# Redesigning a nanobody against an archaeal DUF371 protein

The target is a DUF371 domain-containing protein from Archaea, and its sequence here may represent a single domain.

Target sequence: MEITIVGTGHKNINATHKTTLEITKEPYLTPTGDCIVGINIDKSMVDFSEEIREKIRSSDKIIVEIIVGDLKETIVGKGHKDLILNHPTDIVIRKSNFICPRTLIINADKSANDLNREIVERLKKGENLIFKIIIL

The site consists mostly of loops, including the stretch from Lys95 to Arg102, beside strands bearing Glu22, Asp90 and Arg94. The binder is a nanobody, numbered sequentially rather than by an antibody scheme.

Starting sequence: QVQLVESGGGLVQPGGRLRLSCAASGFTSPIEGTQWYRQSPGTERELVAAIENAGGYTDYGDSVKGRFTISRDNAKTTVYLEMNSLKPEDTATYYCSAVEGIEQYWGRGTQVTVSS

Computed backbone of the complex, before any changes:
Amino acid sequence: MEITIVGTGHKNINATHKTTLEITKEPYLTPTGDCIVGINIDKSMVDFSEEIREKIRSSDKIIVEIIVGDLKETIVGKGHKDLILNHPTDIVIRKSNFICPRTLIINADKSANDLNREIVERLKKGENLIFKIIIL
Amino acid sequence: QVQLVESGGGLVQPGGRLRLSCAASGFTSPIEGTQWYRQSPGTERELVAAIENAGGYTDYGDSVKGRFTISRDNAKTTVYLEMNSLKPEDTATYYCSAVEGIEQYWGRGTQVTVSS
């Protein structure tokens, strides 16, 4: 099962946060938003079906692919039974176990700081981002 | 050894208010965030509120939004849950939880009973 979300880059993307990575429907990004790697996303977790939510909650392995042009970053994490998965604007990947309504996956192997810097430079130029969620 | 100690629970009438406290100690690394969960007998536990250490971002479960407020002491050792407009369905054991990296720690809980 696969979900595809499309967003855009922004000149203020720094992608330096050591424990999280975020995409958002919000059209704004200030320099202090160091976890955000995509804005203006076309859908958020509020748009998931309940079938998708249950599949995420029960999965030991969830793959997130971040695609910018011909470059790809792969992030692996897992779901948890307590995930809410209905936030209207924000989607957050966490290296930690921290769960809140913004959390998509926990125990991820990468955060914003771990992204290939070439991907980050292209996002800073405003290139589009494809965010794929692959549930096995 | 990490410890989380909840306090402030009790018996209160419908429409009343309570303030729960979660005192944290024994952590060797920064806490990612703190949550309040609740559970009634025979039900699954429910996330009530969460506060992230980075940026202080707060969020709430739908059933308590607008009535409950999570906050953190400037000393950063205590997290609070202000509960207003309490209803009988808020009756539960309330648990503080904190996350340090990939480790999640739980307090023993404090009972809140909303009854006339």

All structures and binding effects described here are computed, not measured. Each trial is compared with the parent sequence, the best design up to that point.

## Trial 1: V99D

The replacement V99D, in CDR3, is inferior by the score. In the parent sequence, Val99 packs against the target's Asn97 and Phe98; with aspartate, no reliable complex is predicted. A carboxylate is costly to strip of water and probably makes a poor neighbour for the aromatic ring.

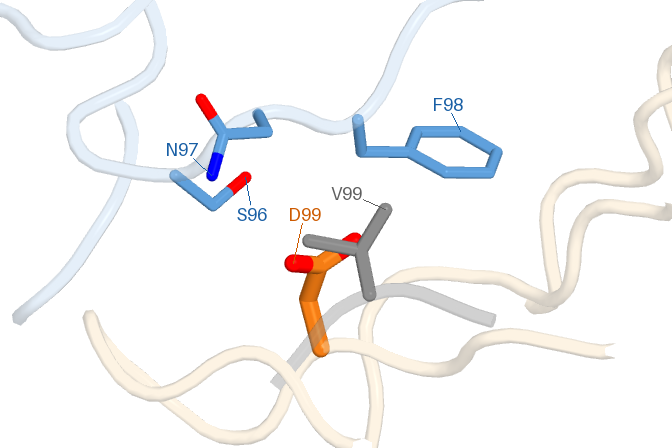
V99D beside Ser96, Asn97 and Phe98, with the old side chain gray, the new one orange and target residues blue. Each close-up shows one of several predicted models, with close polar atoms joined by dashes; the text counts only contacts that most of the models share.

## Trial 2: Y57I and E103A

Together, Y57I in CDR2 and E103A in CDR3 give a design that is superior by the score. Ile57 rests against the target's Arg102, as tyrosine did. Glu103 only grazed the target's Asn97, and alanine makes no lasting contact. In the framework, Tyr37 and Leu47 gain packing with the target's Asp82 and Ile99, respectively, suggesting a small shift in fit. Neither replacement can be credited separately, and both enter the parent sequence.

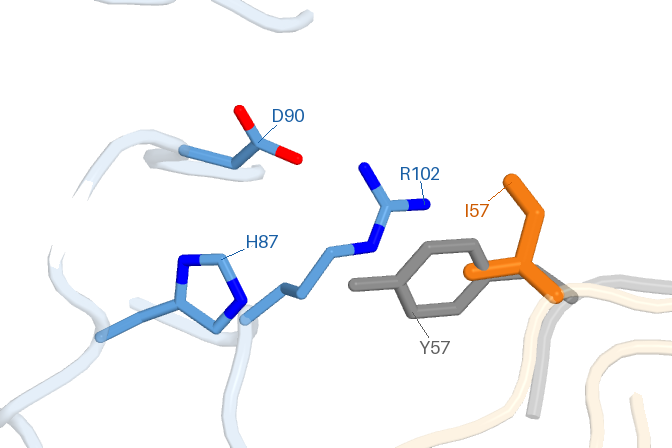
Y57I with target residues His87, Asp90 and Arg102.

## Trial 3: Q35M

By the score, Q35M in CDR1 is inferior. Gln35 both packs against the target's Phe98 and hydrogen-bonds to the backbone of its Ile99. Methionine preserves the packing but has no amide to make the bond, which probably explains the setback. The binder's Tyr37 also loses contact with the target's Asp82.

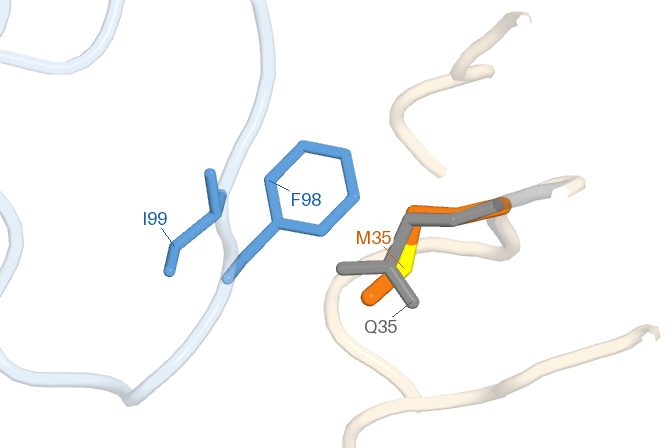
Q35M with target residues Phe98 and Ile99.

## Trial 4: V99F and G101F

Combining V99F and G101F in CDR3 leaves the design far inferior by the score. The parent's Val99 lies against the target's Asn97 and Phe98, while Gly101 forms a backbone-to-backbone hydrogen bond with Asn97. The variant has no dependable binding mode. Two added rings may crowd this loop, although either might be responsible.

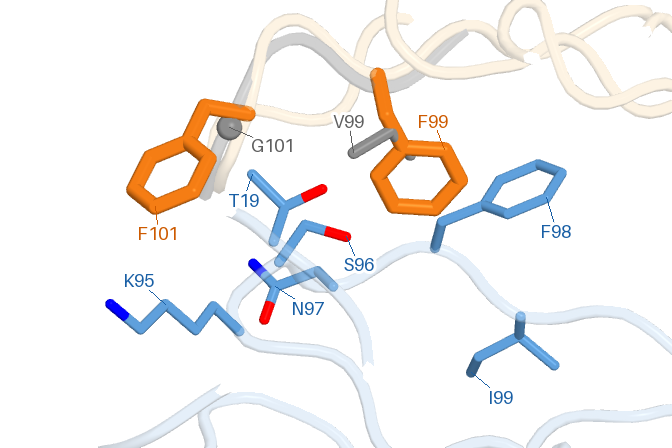
V99F and G101F near target residues Thr19 and Lys95 through Ile99.

## Trial 5: G101T

On its own, G101T is inferior by the score. The backbone hydrogen bond to the target's Asn97 survives, but the binder's Glu32 no longer packs on the target's Phe98. Threonine branches close to the backbone and may disturb the neighbouring fit, though the contacts give no firm explanation.

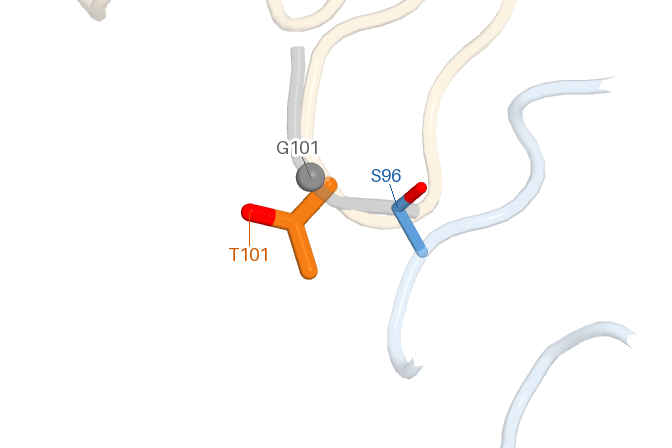
G101T beside the target's Ser96.

## Trial 6: G33N, I57F and V99P

The replacements G33N, I57F and V99P, one in each CDR, prove far inferior by the score. Beforehand, Gly33 brushes the target's Phe98, Ile57 meets its Arg102, and Val99 covers its Asn97 and Phe98. Afterwards, the binder cannot be placed with confidence. Proline could distort CDR3 and asparagine could crowd CDR1, but the effects are inseparable.

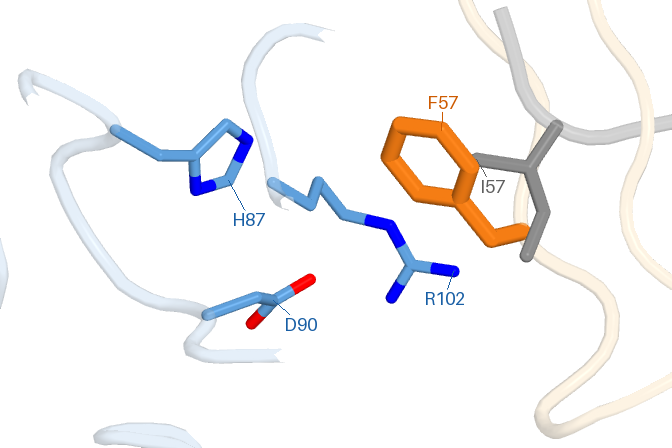
I57F with target residues His87, Asp90 and Arg102.

## Trial 7: G33S, T34P and G101S

With G33S, T34P and G101S, the design is far inferior by the score. Gly33 and Thr34 only skim the target's Phe98, and Gly101 bonds to its Asn97 backbone. The variant yields no convincing complex. Removing two glycines and adding a proline restricts backbone geometry, so altered loop shape is a plausible cause.

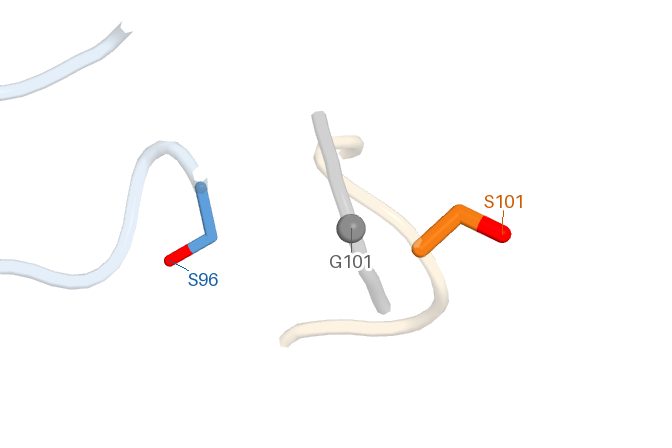
G101S near the target's Ser96, with the variant laid onto the parent's pose.

## Trial 8: I57R

The single replacement I57R is superior by the score. Isoleucine offered only packing against the target's Arg102. Arginine retains that contact and reaches the target's Glu22 and Asp90, forming salt bridges with both.

These acids apparently more than compensate for the nearby positive charge of Arg102. The gain also comes despite the binder's Glu52 losing its salt bridge to Arg102, and Tyr37 and Leu47 giving up the packing acquired in trial 2. Arg57 joins the parent sequence.

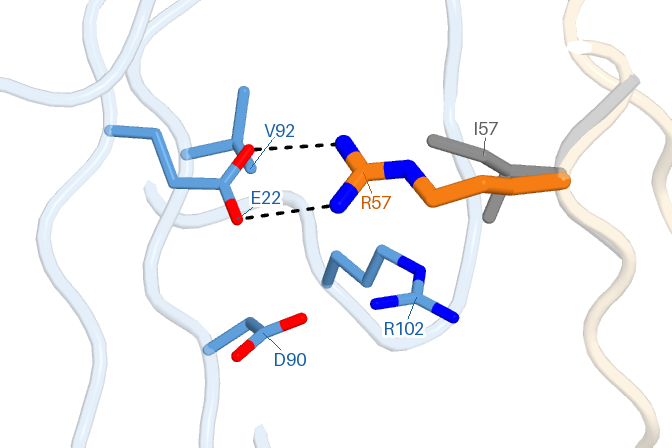
I57R among target residues Glu22, Asp90, Val92 and Arg102.

## Trial 9: T34G and D59M

Pairing T34G in CDR1 with D59M in CDR2 is far inferior by the score. Thr34 has little contact with the target, whereas Asp59 lies against the target's Cys100, Pro101 and Arg102 and forms a salt bridge with the last. No reliable arrangement is found for the variant. Methionine cannot supply that charge pairing, and glycine may also loosen CDR1.

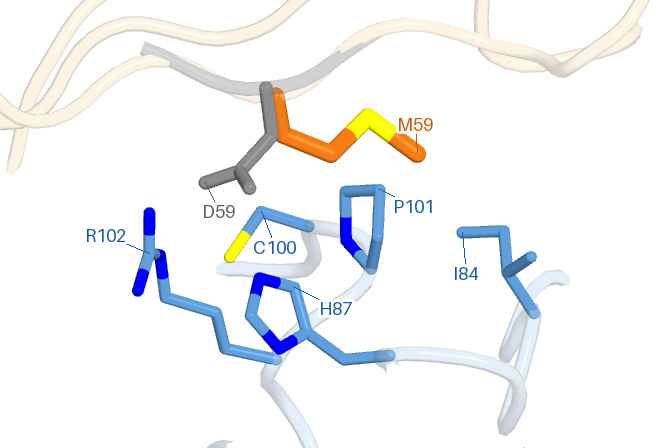
D59M near target residues Ile84, His87 and Cys100 through Arg102, with the variant laid onto the parent's pose.

## Trial 10: D59T

By the score, D59T alone is far inferior. Threonine is polar and similar in size to aspartate, but being neutral it cannot maintain the salt bridge to the target's Arg102. The predicted complex becomes uncertain. Negative charge seems valuable here, perhaps especially with the binder's Arg57 also close to Arg102.

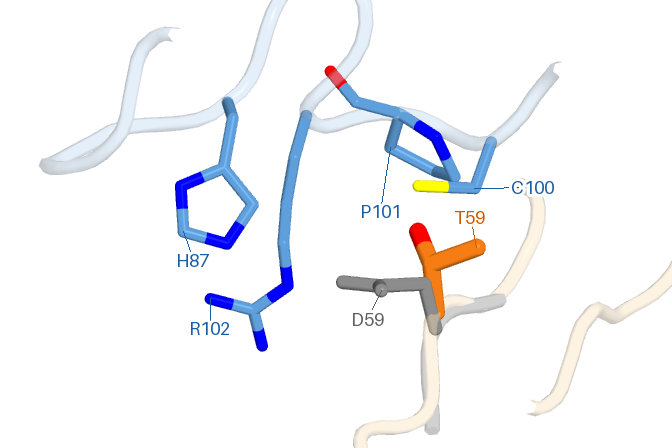
D59T near target residues His87, Cys100, Pro101 and Arg102, with the variant laid onto the parent's pose.

## Trial 11: I51M

The CDR2 replacement I51M is superior by the score. Both isoleucine and methionine make only marginal contact with the target's Phe98, so the interface contacts do not explain the gain. An adjustment of packing within the nanobody is possible. Met51 is carried forward.

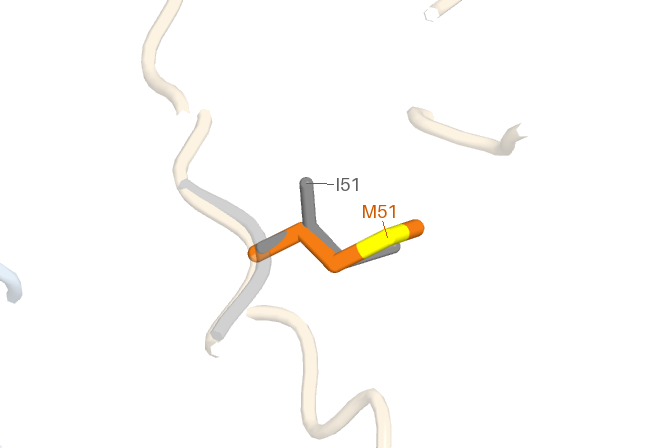
I51M, with no target residue close enough to be drawn.

## Trial 12: E32R

Reversing a CDR1 charge with E32R makes the design far inferior by the score. Glu32 hydrogen-bonds to the target's Thr19 and packs against its Thr19, Ser96 and Phe98. With arginine, no trustworthy binding mode emerges. The longer side chain donates hydrogen bonds where glutamate accepts them, and probably cannot reproduce this fit.

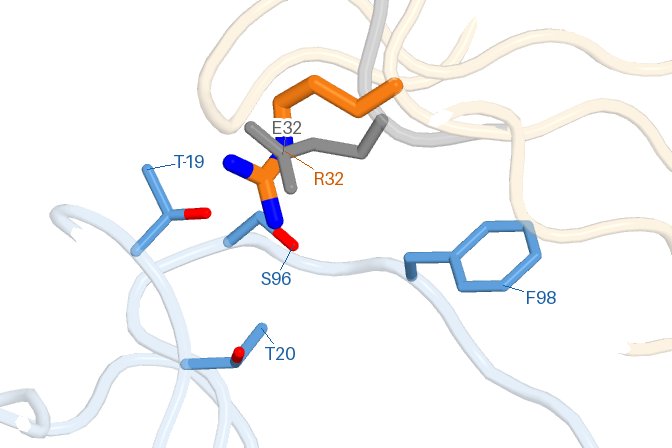
E32R near target residues Thr19, Thr20, Ser96 and Phe98, with the variant laid onto the parent's pose.

## Trial 13: G55K

G55K, in CDR2, is about level with the parent sequence by the score. Glycine makes no persistent target contact, while lysine forms a salt bridge with the target's Glu22. That acid already pairs with the binder's Arg57, so a second partner may add little. The parent keeps Gly55.

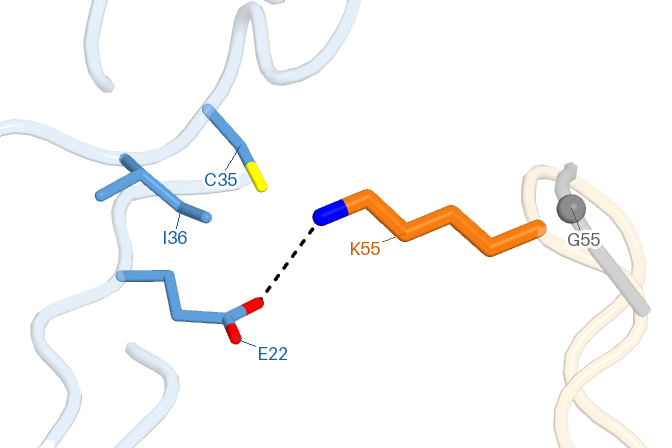
G55K with target residues Glu22, Cys35 and Ile36.

## Trial 14: G33Y

A design carrying G33Y is far inferior by the score. Gly33 scarcely meets the target's Phe98, yet with tyrosine the complex is no longer confidently predicted. Glycine may provide clearance or permit a particular CDR1 conformation. A residue with little direct contact can thus still matter.

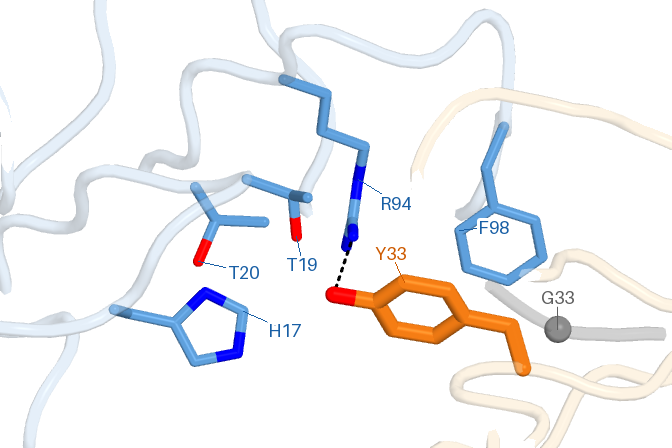
G33Y with target residues His17, Thr19, Thr20, Arg94 and Phe98.

## Trial 15: Q35L, D59E and G101P

Taken together, Q35L, D59E and G101P are far inferior by the score. Leu35 keeps its packing on the target's Phe98 but lacks the bond to the Ile99 backbone. Glu59 still lies along the target loop and hydrogen-bonds to the target's His87, yet loses the Arg102 salt bridge. Pro101, which has no backbone NH, loses the bond to the target's Asn97 and only grazes Lys95 and Ser96.

Elsewhere, the binder's Glu32 and Glu52 gain polar contacts with the target's Ser96 and Arg102, respectively. However, Leu47 and Ala50 lose packing, and Arg57 parts from the target's Glu22. The accumulated losses probably dominate, though no single replacement can be blamed.

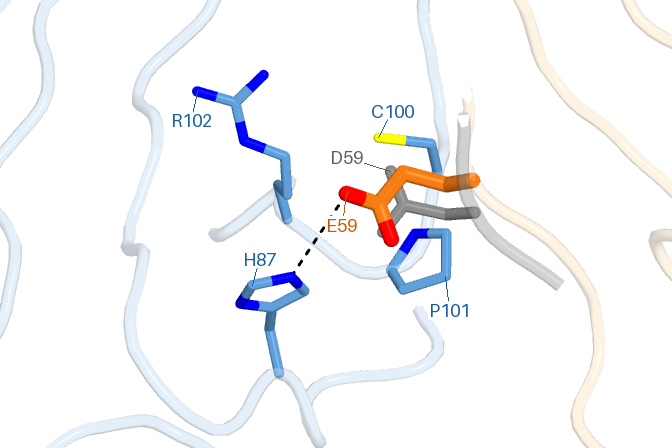
D59E with target residues His87, Cys100, Pro101 and Arg102.

## Trial 16: E32I

E32I is inferior by the score. Isoleucine still touches the target's Phe98 but gives up glutamate's hydrogen bond to Thr19 and its packing on Thr19 and Ser96. The binder's Arg57 also loses its bridge to the target's Glu22, and new framework packing by Tyr37 and Leu47 does not appear to compensate. As with E32R, the result suggests that glutamate particularly suits this hydroxyl-bearing patch.

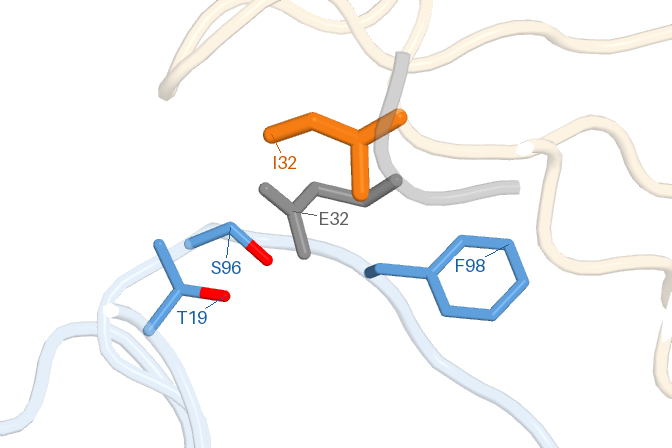
E32I with target residues Thr19, Ser96 and Phe98.

## Trial 17: N53G, G101L and I102T

The combination of N53G, G101L and I102T is superior by the score. Position 53, in CDR2, has no steady target contact before or after. In CDR3, Gly101 and Ile102 both lose backbone hydrogen bonds to the target's Asn97. Thr102 stays largely clear of the target, while Leu101 packs against its Thr19, Lys95 and Ser96. Packing on the target's Phe98 is gained by Ala50 and lost by Glu32.

Leucine's new contacts may outweigh the lost bonds, but its contribution is not isolated. All three replacements are retained.

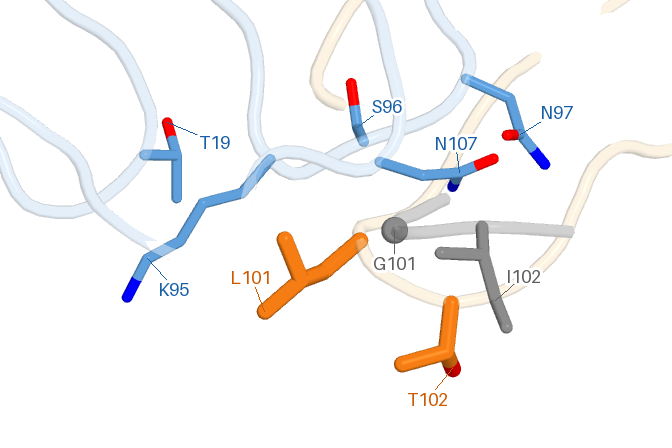
G101L and I102T with target residues Thr19, Lys95, Ser96, Asn97 and Asn107.

## The resulting design

The best design overall carries I51M, N53G, Y57R, G101L, I102T and E103A. It is far superior to the starting design by the score, and its interface is predicted with confidence.

Final sequence: QVQLVESGGGLVQPGGRLRLSCAASGFTSPIEGTQWYRQSPGTERELVAAMEGAGGRTDYGDSVKGRFTISRDNAKTTVYLEMNSLKPEDTATYYCSAVELTAQYWGRGTQVTVSS

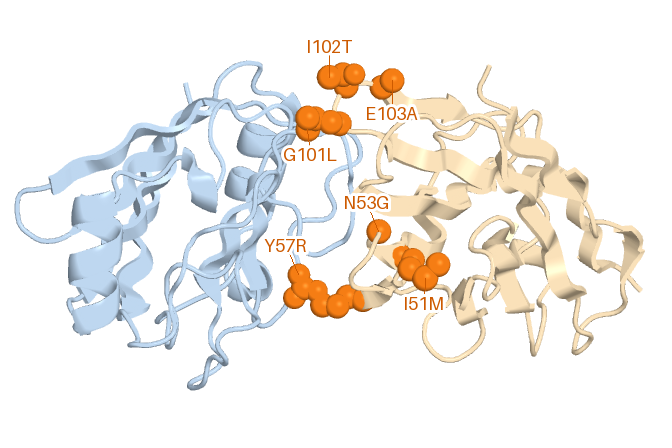
The final complex, with the target pale blue, the binder pale orange and side chains that differ from the start as orange spheres.

## What this target wants from a binder

The predictions favor close packing around the target's Phe98, supplied by the binder's Val99, Ala50 and Gln35, with the glutamine amide also bonding to the target's Ile99 backbone. Beside this centre, the target's Thr19 and Ser96 suit glutamate at binder position 32. Leucine at position 101 covers the same patch, although its support comes only from a combined replacement.

The predictions also favor matched charges: the binder's Arg57 against the target's Glu22 and Asp90, and its Asp59 against Arg102. The binder's Glu52 and Arg45 pair with the target's Arg94 and Asp82, respectively, but neither was varied.

They argue against an acid at binder position 99, bulk at 33, loss of the amide at 35, and removal of the carboxylates at 32 or 59. An additional salt bridge to an already paired acid need not improve predicted binding.